A binder for this site on a heme haloperoxidase family protein from Sordariales faced a mixed chemical problem. The site's helices and loops presented many aliphatic and aromatic side chains, interspersed with charged groups that are costly to bury without a partner. All structures and effects described here were computed rather than measured.

Target: MRTSLLPALAAVSPVLAGFDTWAPPGPYDVRGPCPMLNTLTNHGFFPHDGQDIDRETTENALFDALHVNKTLASFLRADAYHGSVLAFNHTIFEETKSYWTDETVTLKMAADARYYRIKSSQATNPTYQMSELGDAFTYGESAAYVVLFGDKESQTVPRSWVEWLFEKEQLPQHLGWKRPATSFELNDLDKFMALIQNYTQEIEEPSCESRKQRRKPRGPSHFGF

Starting binder: MNELIKFGVIAQFLAGMVSIQMDPSEQNPTREAMFEGLLKTDLTDDEREKTQKLLDEVREAMS

In silico complex, binder last:
């Protein structure tokens, strides 16, 4: 087919990048374990083959798709995730989702999910290790899907947006998601990590008032069962 | 949080959507690849020193 060569080349062109385009990976396209980076790659904010991703490409993709400050984005290595042998674990994701107990996911819910997923790893992985660095990463990781992807002013994200992002690797624009109007900055990262750390402390060391109001009944024997 | 740990978080904070669906203990190979890749870019002397220290820590955790 003589004329089909041009359409095939056009299908992989940078002109396909953006909110109005999406394609799943083809058989030779590279993806990784991170649903957000895979999503941006499927939309063409990153090269759709998932390869040759440099610093400038990463800065532009995160700014254009998610309004992330470019200086904050400059150190992320999308190419380290694409081609990684690490893979999405659906069982672990179902456990994380079990802590999103409302249609609106809050930073508190993200903190709960982080905390108890670490406990599950400690209980099931006999070689479990968590360095100070690794622990710090989990705070930023937990904040991002709520306040970077969602809404930093309300500190919430619709559960359906996060589920769509992770499960379909597509921006949930049909559910009302839009590129954030204000940039995500280093000060935002610091603020929201600290909030998740505070919620984590409340799980470990509940306040006296919180313990009084949240103590479980020892036995509701009023009805004899 | 010390300066080295803060630098590491800046370098990987968005990639942390990985810990939502993966064992947080299993992320070290990805962290290693990330810091190895960062060392191949144009870094200041301070950024390079911090990156090498973080890479050494990740490798130690994997051994």
């Amino acid at each position: 087919m003589r004329t089909s060569l041009l359409p095939a080349l056009a299908a992989v062109s940078p002109v396909l990048a953006g909110f109005d385009t999406w394609a799943p990976p083809g058989p030779y396209d590279v993806r990784g374990p991170c649903p957000m980076l895979n999503t941006l790659t499927n939309h063409g904010f990153f090269p759709h083959d998932g390869q040759d991703i440099d610093r400038e490409t990463t800065e532009n993709a995160l700014f254009d798709a998610l309004h992330v400050n470019k200086t904050l984005a400059s150190f992320l290595r999308a190419d380290a995730y694409h081609g990684s042998v690490l893979a999405f674990n659906h069982t672990i994701f179902e456990e994380t989702k079990s802590y999103w107990t409302d249609e609106t996911v809050t930073l508190k819910m993200a903190a709960d999910a982080r905390y108890y997923r670490i406990k599950s790893s400690q209980a099931t992985n006999p070689t479990y290790q968590m360095s100070e660095l690794g622990d710090a990463f989990t705070y930023g990781e937990s904040a991002a899907y709520v306040v970077l992807f969602g809404d930093k002013e309300s500190q919430t994200v619709p559960r359906s947006w996060v589920e769509w992002l992770f499960e379909k690797e597509q921006l949930p624009q049909h559910l009302g998601w839009k590129r954030p109007a204000t940039s995500f900055e280093l000060n935002d990262l610091d603020k929201f990590m600290a909030l998740i750390q505070n919620y984590t402390q409340e799980i470990e060391e509940p306040s006296c008032e919180s313990r009084k109001q949240r103590r479980k009944p020892r036995g509701p024997s009023h009805f004899g069962f | 949080m010390n300066e080295l740990i803060k630098f590491g978080v800046i370098a990987q904070f968005l990639a942390g959507m990985v810990s939502i669906q993966m064992d947080p203990s299993e992320q070290n190979p990805t962290r290693e690849a990330m810091f190895e890749g960062l060392l191949k870019t144009d870094l200041t002397d301070d950024e390079r020193e911090k990156t090498q220290k973080l890479l050494d820590e990740v490798r130690e955790a994997m051994s």

The 63-residue minibinder had three helices, with the first making most of the contacts. Each trial altered the best binder so far, the working design. Changed residues belong to the binder, and the partners they touch belong to the target.

## Trial 1: The start of helix 2

P24Y replaced a proline that lay against Met130. The change probably left the binder holding the target more tightly, and it was kept. Tyr24 retained Met130, added Arg114, Arg117, Ile118 and Thr138, and hydrogen-bonded to Arg117. Its large ring and hydroxyl apparently suited a partly polar surface beyond proline's reach.

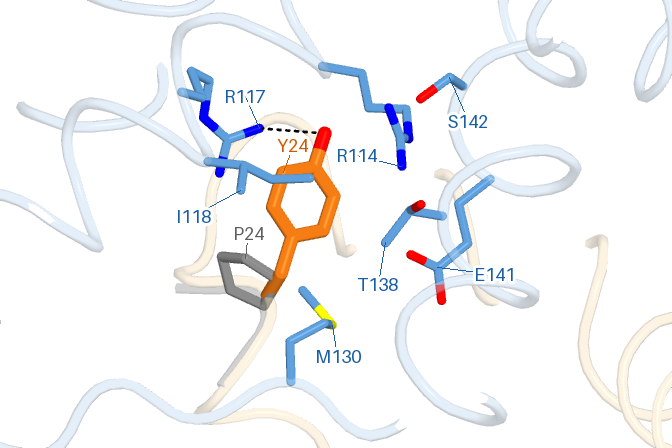
P24Y near target Arg117, Ile118 and Met130, with the old side chain gray, the new one orange and target residues blue. Only one of the repeated predictions is pictured each time, with dashes for its possible hydrogen bonds; a bond that most other predictions lack is treated as absent in the text.

## Trial 2: Helices 1 and 3

V18L/I20M/E47V changed a valine against Pro33 and Cys34, an isoleucine among Phe93, Thr96, Trp100, Tyr145 and Phe166, and a glutamate against Phe75. With these applied, predicted binding went down. Leu18 gained no partners, Met20 exchanged Phe93 and Trp100 for Glu141, and Val47 made no lasting contact. Lost aromatic packing may have mattered, though no change was tested alone.

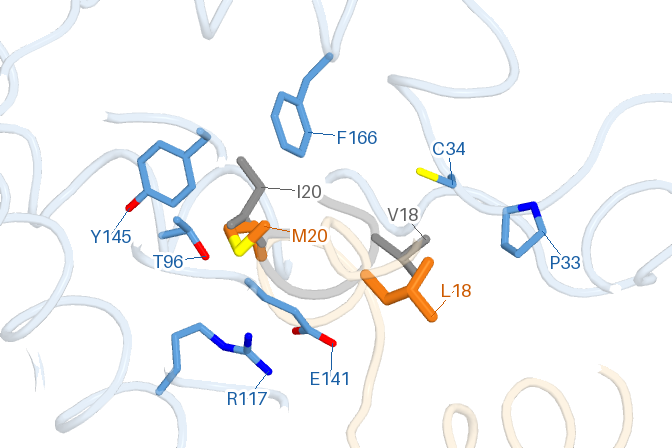
V18L/I20M with target Pro33, Cys34, Thr96, Tyr145 and Phe166.

## Trial 3: Along helix 1

A11Y/G16K/Q21W enlarged three residues. Ala11 grazed Phe75 and Leu76, and Gly16 grazed Glu141. Gln21 lay against Phe88, Phe93 and Phe166 and hydrogen-bonded to the backbone of Pro33 and Asn89. The modelled interface was far worse than the working design's. The binder could not be placed reliably, so crowding remained only a plausible explanation.

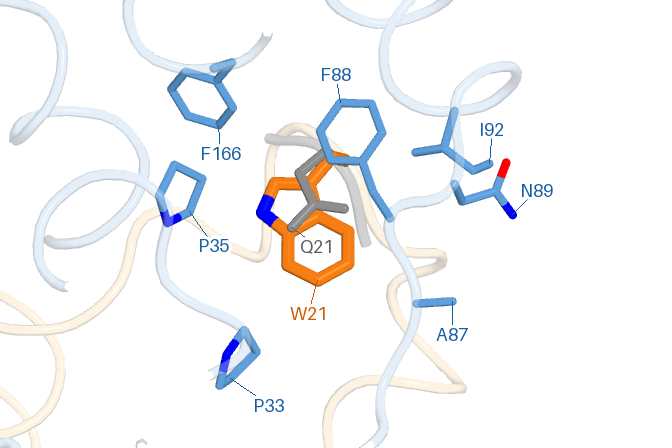
Q21W with target Pro33, Phe88, Asn89 and Phe166.

## Trial 4: Three scattered positions

A15L/L43E/M62L changed an alanine against Tyr81, a loop leucine against Phe75 and a methionine just brushing Gln129. Compared with the working design, it gave looser predicted binding. Glu43 formed a salt bridge with Arg55, but Leu15 only skimmed Pro33 and Glu141, and Leu62 had no stable partner. The new charge pair perhaps failed to repay the lost aromatic contacts.

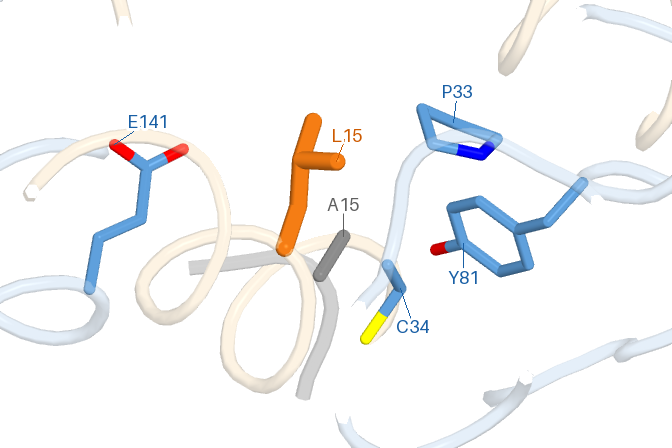
A15L with target Pro33, Tyr81 and Glu141.

## Trial 5: Helices 1 and 2

Q21T/T30I/R31M replaced Gln21 and two residues of helix 2. Thr30 touched Tyr81 and hydrogen-bonded to Ser84, while Arg31 lay on Phe137 and paired with Glu141. The binder probably held the target about as tightly, and the working design stood. Thr21 kept the three phenylalanines and the backbone bond to Asn89, Ile30 moved to Leu86, and Met31 met Leu133, Gly134 and Phe137. New packing may have offset lost polar bonds.

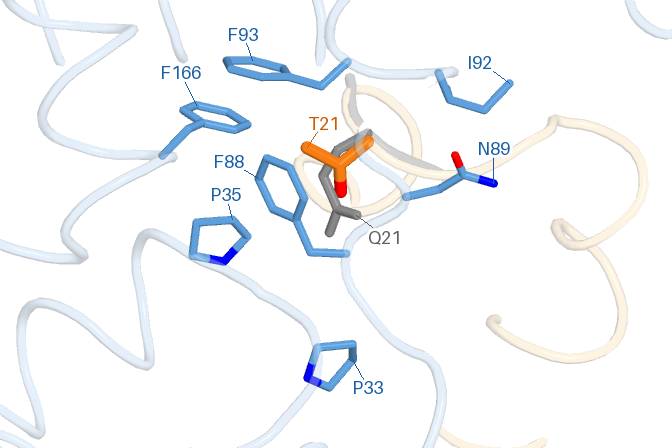
Q21T with target Phe88, Asn89, Phe93 and Phe166.

## Trial 6: The end of helix 1

Q21S shortened the glutamine that reached the Pro33 backbone and the three phenylalanines. With this change, predicted binding went up, and it was carried forward. Ser21 kept Phe88, Phe93 and the backbone bond to Asn89, so glutamine's side-chain hydrogen bonding was dispensable. A small residue may have let the helix settle better, as binder Gln12 now also packed against Glu141.

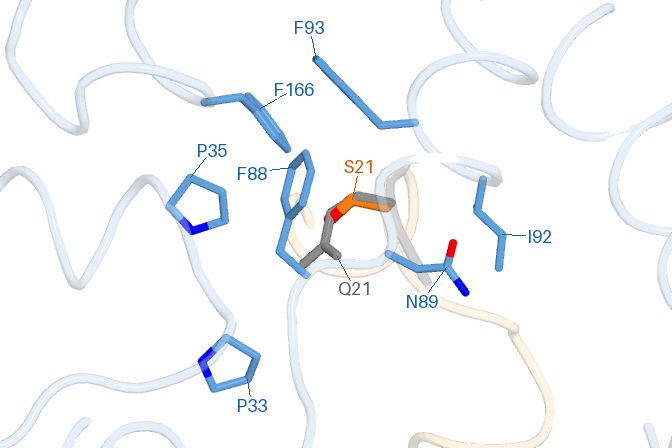
Q21S with target Pro33, Phe88, Asn89 and Phe93.

## Trial 7: Position 17

M17F replaced a methionine lodged among Met36, Ala144, Tyr145 and Phe166. The computed interface was worse than the working design's. Phe17 kept all four partners and added Phe149 and Leu165, so its contacts did not explain the decline. Methionine's flexible, unbranched chain may simply have fitted with less strain.

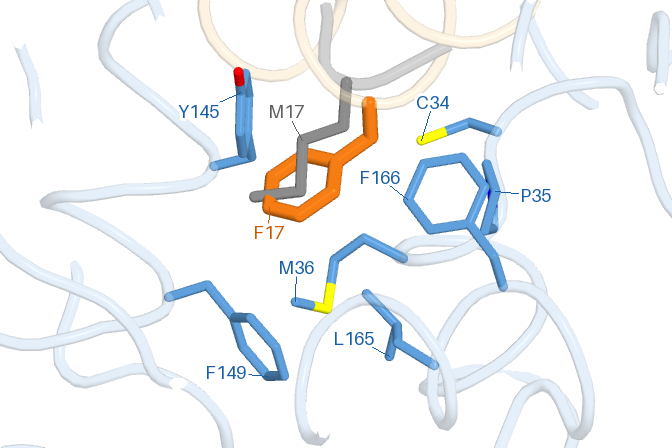
M17F with target Met36, Tyr145, Phe149 and Phe166.

## Trial 8: Position 13

F13K put lysine in place of a ring surrounded by Leu72, Gly140, Phe184 and Leu189. Against the working design, it produced much looser predicted binding. Lys13 touched Gly140 and hydrogen-bonded to the Phe137 backbone but lost the other three partners. One hydrogen bond was probably poor compensation for vacating a hydrophobic pocket and bringing a charge into it.

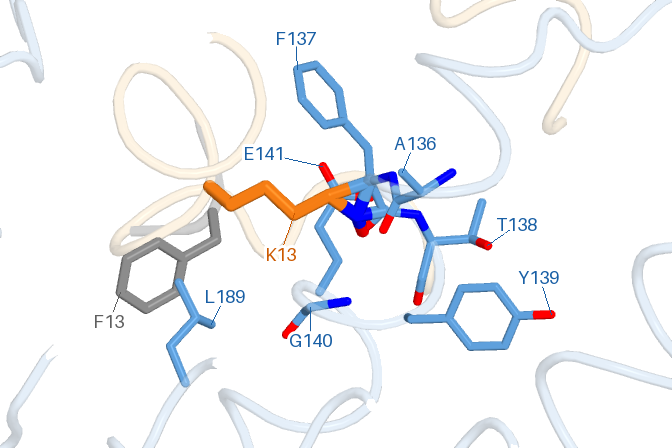
F13K with target Phe137, Gly140 and Leu189.

## Trial 9: Position 14

L14F enlarged a leucine that touched Val68 and Ala73. This probably left the binder holding the target far less tightly. Phe14 instead met Leu62, Leu66, Leu76 and Leu148, while binder Gln12 lost its hydrogen bond to Glu141. The ring may have been too bulky for this aliphatic pocket, displacing the helix.

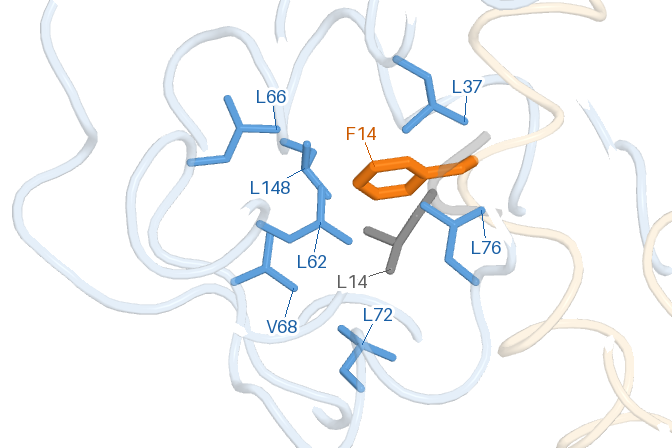
L14F with target Leu62, Val68, Leu76 and Leu148.

## Trial 10: Position 10

I10L moved the branch point of a side chain resting on Leu72 and Leu186. With it applied, predicted binding fell sharply. Leu10 kept Leu186 but traded Leu72 for Phe75, and the bond from binder Gln12 to Glu141 again disappeared. Since the two residues are isomers, shape was the likely cause.

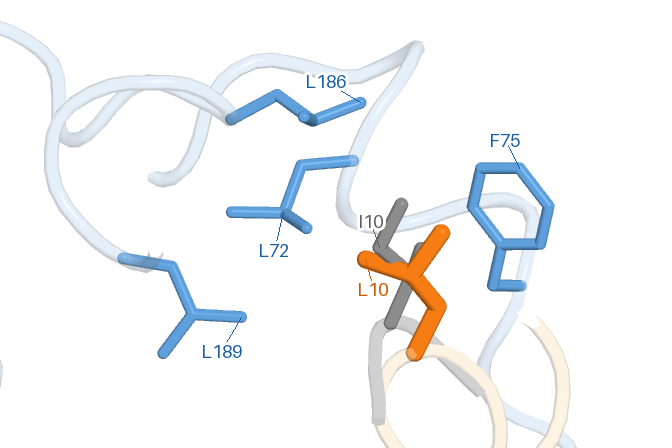
I10L with target Leu72, Phe75 and Leu186.

## Trial 11: The middle of helix 1

I10V/G16A/M17I altered the isoleucine on Leu72 and Leu186, the glycine near Glu141 and the methionine in the Met36 pocket. The modelled interface was much worse than the working design's. Val10 lost Leu72, Ile17 lost Met36 and Tyr145, and Ala16 pressed on Glu141, which lost its bonds to binder Gln12 and Arg31. Underfilled pockets or a crowded glutamate could each have contributed.

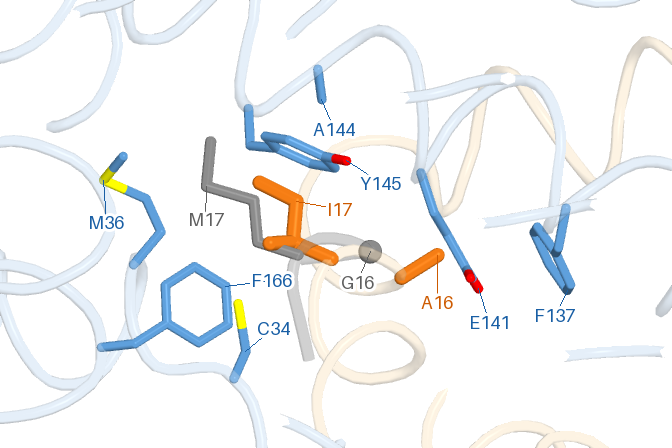
G16A/M17I with target Met36, Glu141, Ala144 and Tyr145.

## Trial 12: Early in helix 1

K6P replaced a lysine that lay on Leu186 and formed a salt bridge with Asp190. Compared with the working design, it gave far looser predicted binding. Pro6 held neither partner. Proline lacks a backbone NH, so it may also have distorted the main binding helix.

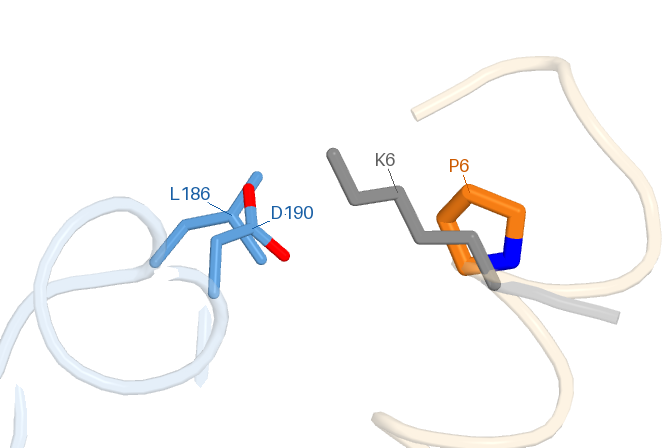
K6P with target Leu186 and Asp190.

## Trial 13: The N-terminus and helix 2

M1K/R31S/L38N changed a methionine on Met193, the arginine against Phe137 and Glu141, and a leucine on Phe75 and Arg77. The binder probably held the target much less tightly. Lys1 paired with Glu132, but Ser31 lost Glu141 and scarcely reached Phe137, and Asn38 kept only Arg77. Uncovering two aromatic rings may have outweighed the new salt bridge, though the effects could not be separated.

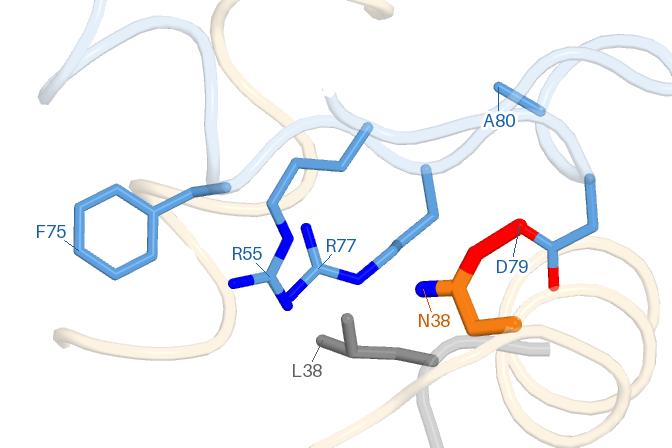
L38N with target Phe75 and Arg77.

## Trial 14: Positions 1, 14 and 31

M1Q/L14I/R31Y changed the methionine on Met193, the leucine on Val68 and Ala73, and the arginine against Phe137 and Glu141. With these applied, predicted binding rose, and all three were kept. Gln1 made no lasting contact. Ile14 retained Val68 and reached Leu62, Leu76 and Leu148 without phenylalanine's bulk, while Tyr31 lay on Phe137 and hydrogen-bonded to Glu141. Either fit could have helped, but neither was tested alone.

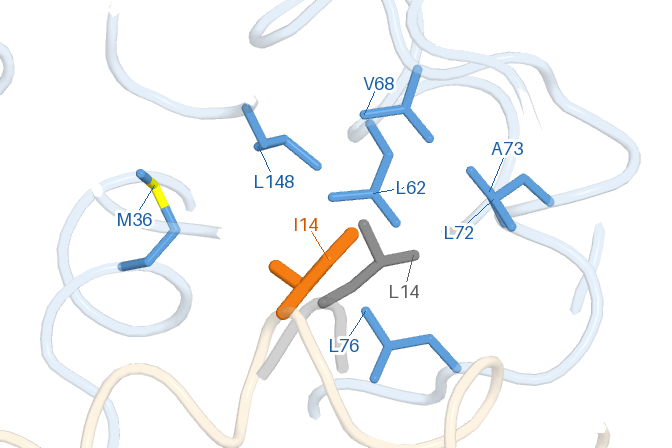
L14I with target Leu62, Val68, Leu76 and Leu148.

## Trial 15: Position 6

K6R exchanged the lysine paired with Asp190 for another cation. The computed interface was about equal to the working design's, and lysine stayed. Arg6 preserved the salt bridge and lay against Leu186, suggesting that either long, positive side chain served.

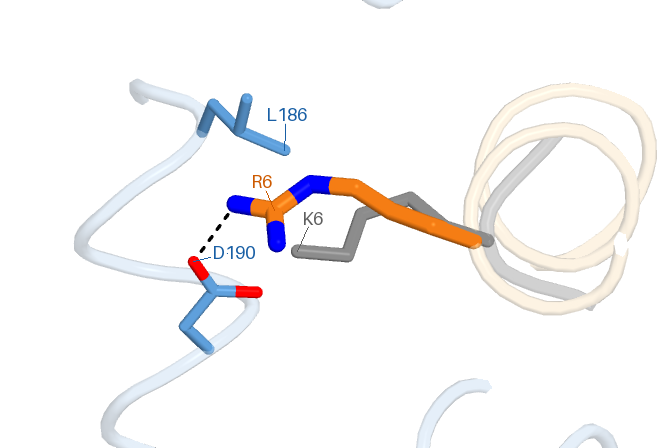
K6R with target Leu186 and Asp190.

## Trial 16: Position 18

V18T placed a hydroxyl in a side chain touching Pro33, Cys34 and Pro35. Compared with the working design, it produced roughly equivalent predicted binding and was not adopted. Thr18 touched only Pro33, so the other two contacts apparently contributed little.

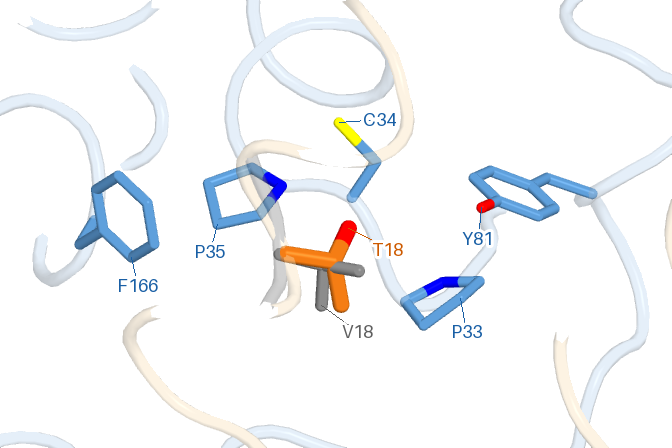
V18T with target Pro33, Cys34 and Pro35.

## Trial 17: Around the first turn

S21V/D23S/P29F changed the serine beside the phenylalanines, an aspartate that touched Ile92 and hydrogen-bonded to Ser121 and Asn125, and a proline with no regular partner. This probably left the binder holding the target far less tightly. Val21 kept its contacts and added Pro35, Ser23 lost both hydrogen bonds, and Phe29 only brushed Leu86. The lost bonds were a plausible cause, although crowding at position 21 or an altered helix 2 could also have contributed.

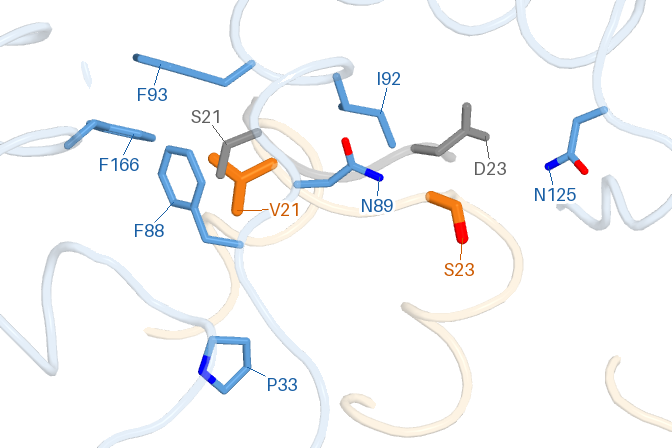
S21V/D23S with target Phe88, Ile92, Phe93 and Asn125.

## What the predictions favored

The best design came from trial 14 and carried M1Q/L14I/Q21S/P24Y/R31Y. Its interface was modelled with confidence, and its predicted binding was far better than the starting binder's.

Final binder: QNELIKFGVIAQFIAGMVSISMDYSEQNPTYEAMFEGLLKTDLTDDEREKTQKLLDEVREAMS

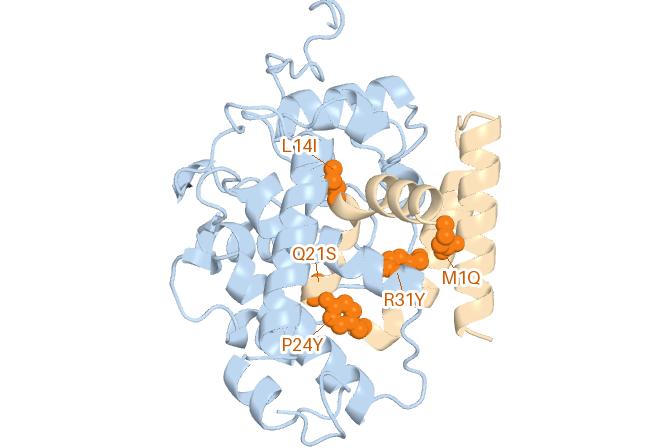
The final complex, with the target pale blue, the binder pale orange and side chains that differ from the start as orange spheres.

The predictions favored a closely fitted hydrophobic face on binder helix 1, made of Ile10, Phe13, Ile14, Met17 and Ile20, with the clearest evidence at positions 10, 13 and 17. They also favored a small serine at binder position 21, a tyrosine at 24 against target Arg117 and Ile118, and lysine or arginine at 6 opposite target Asp190. Support for binder Asp23 near target Ser121 and Asn125, and for binder Tyr31 spanning target Phe137 and Glu141, came only from combined changes.

The changes to avoid in the binder were a charge at 13, phenylalanine at 14 or 17, leucine at 10 and proline at 6. In these models, the shape of a hydrophobic side chain counted for more than how many neighbors it touched.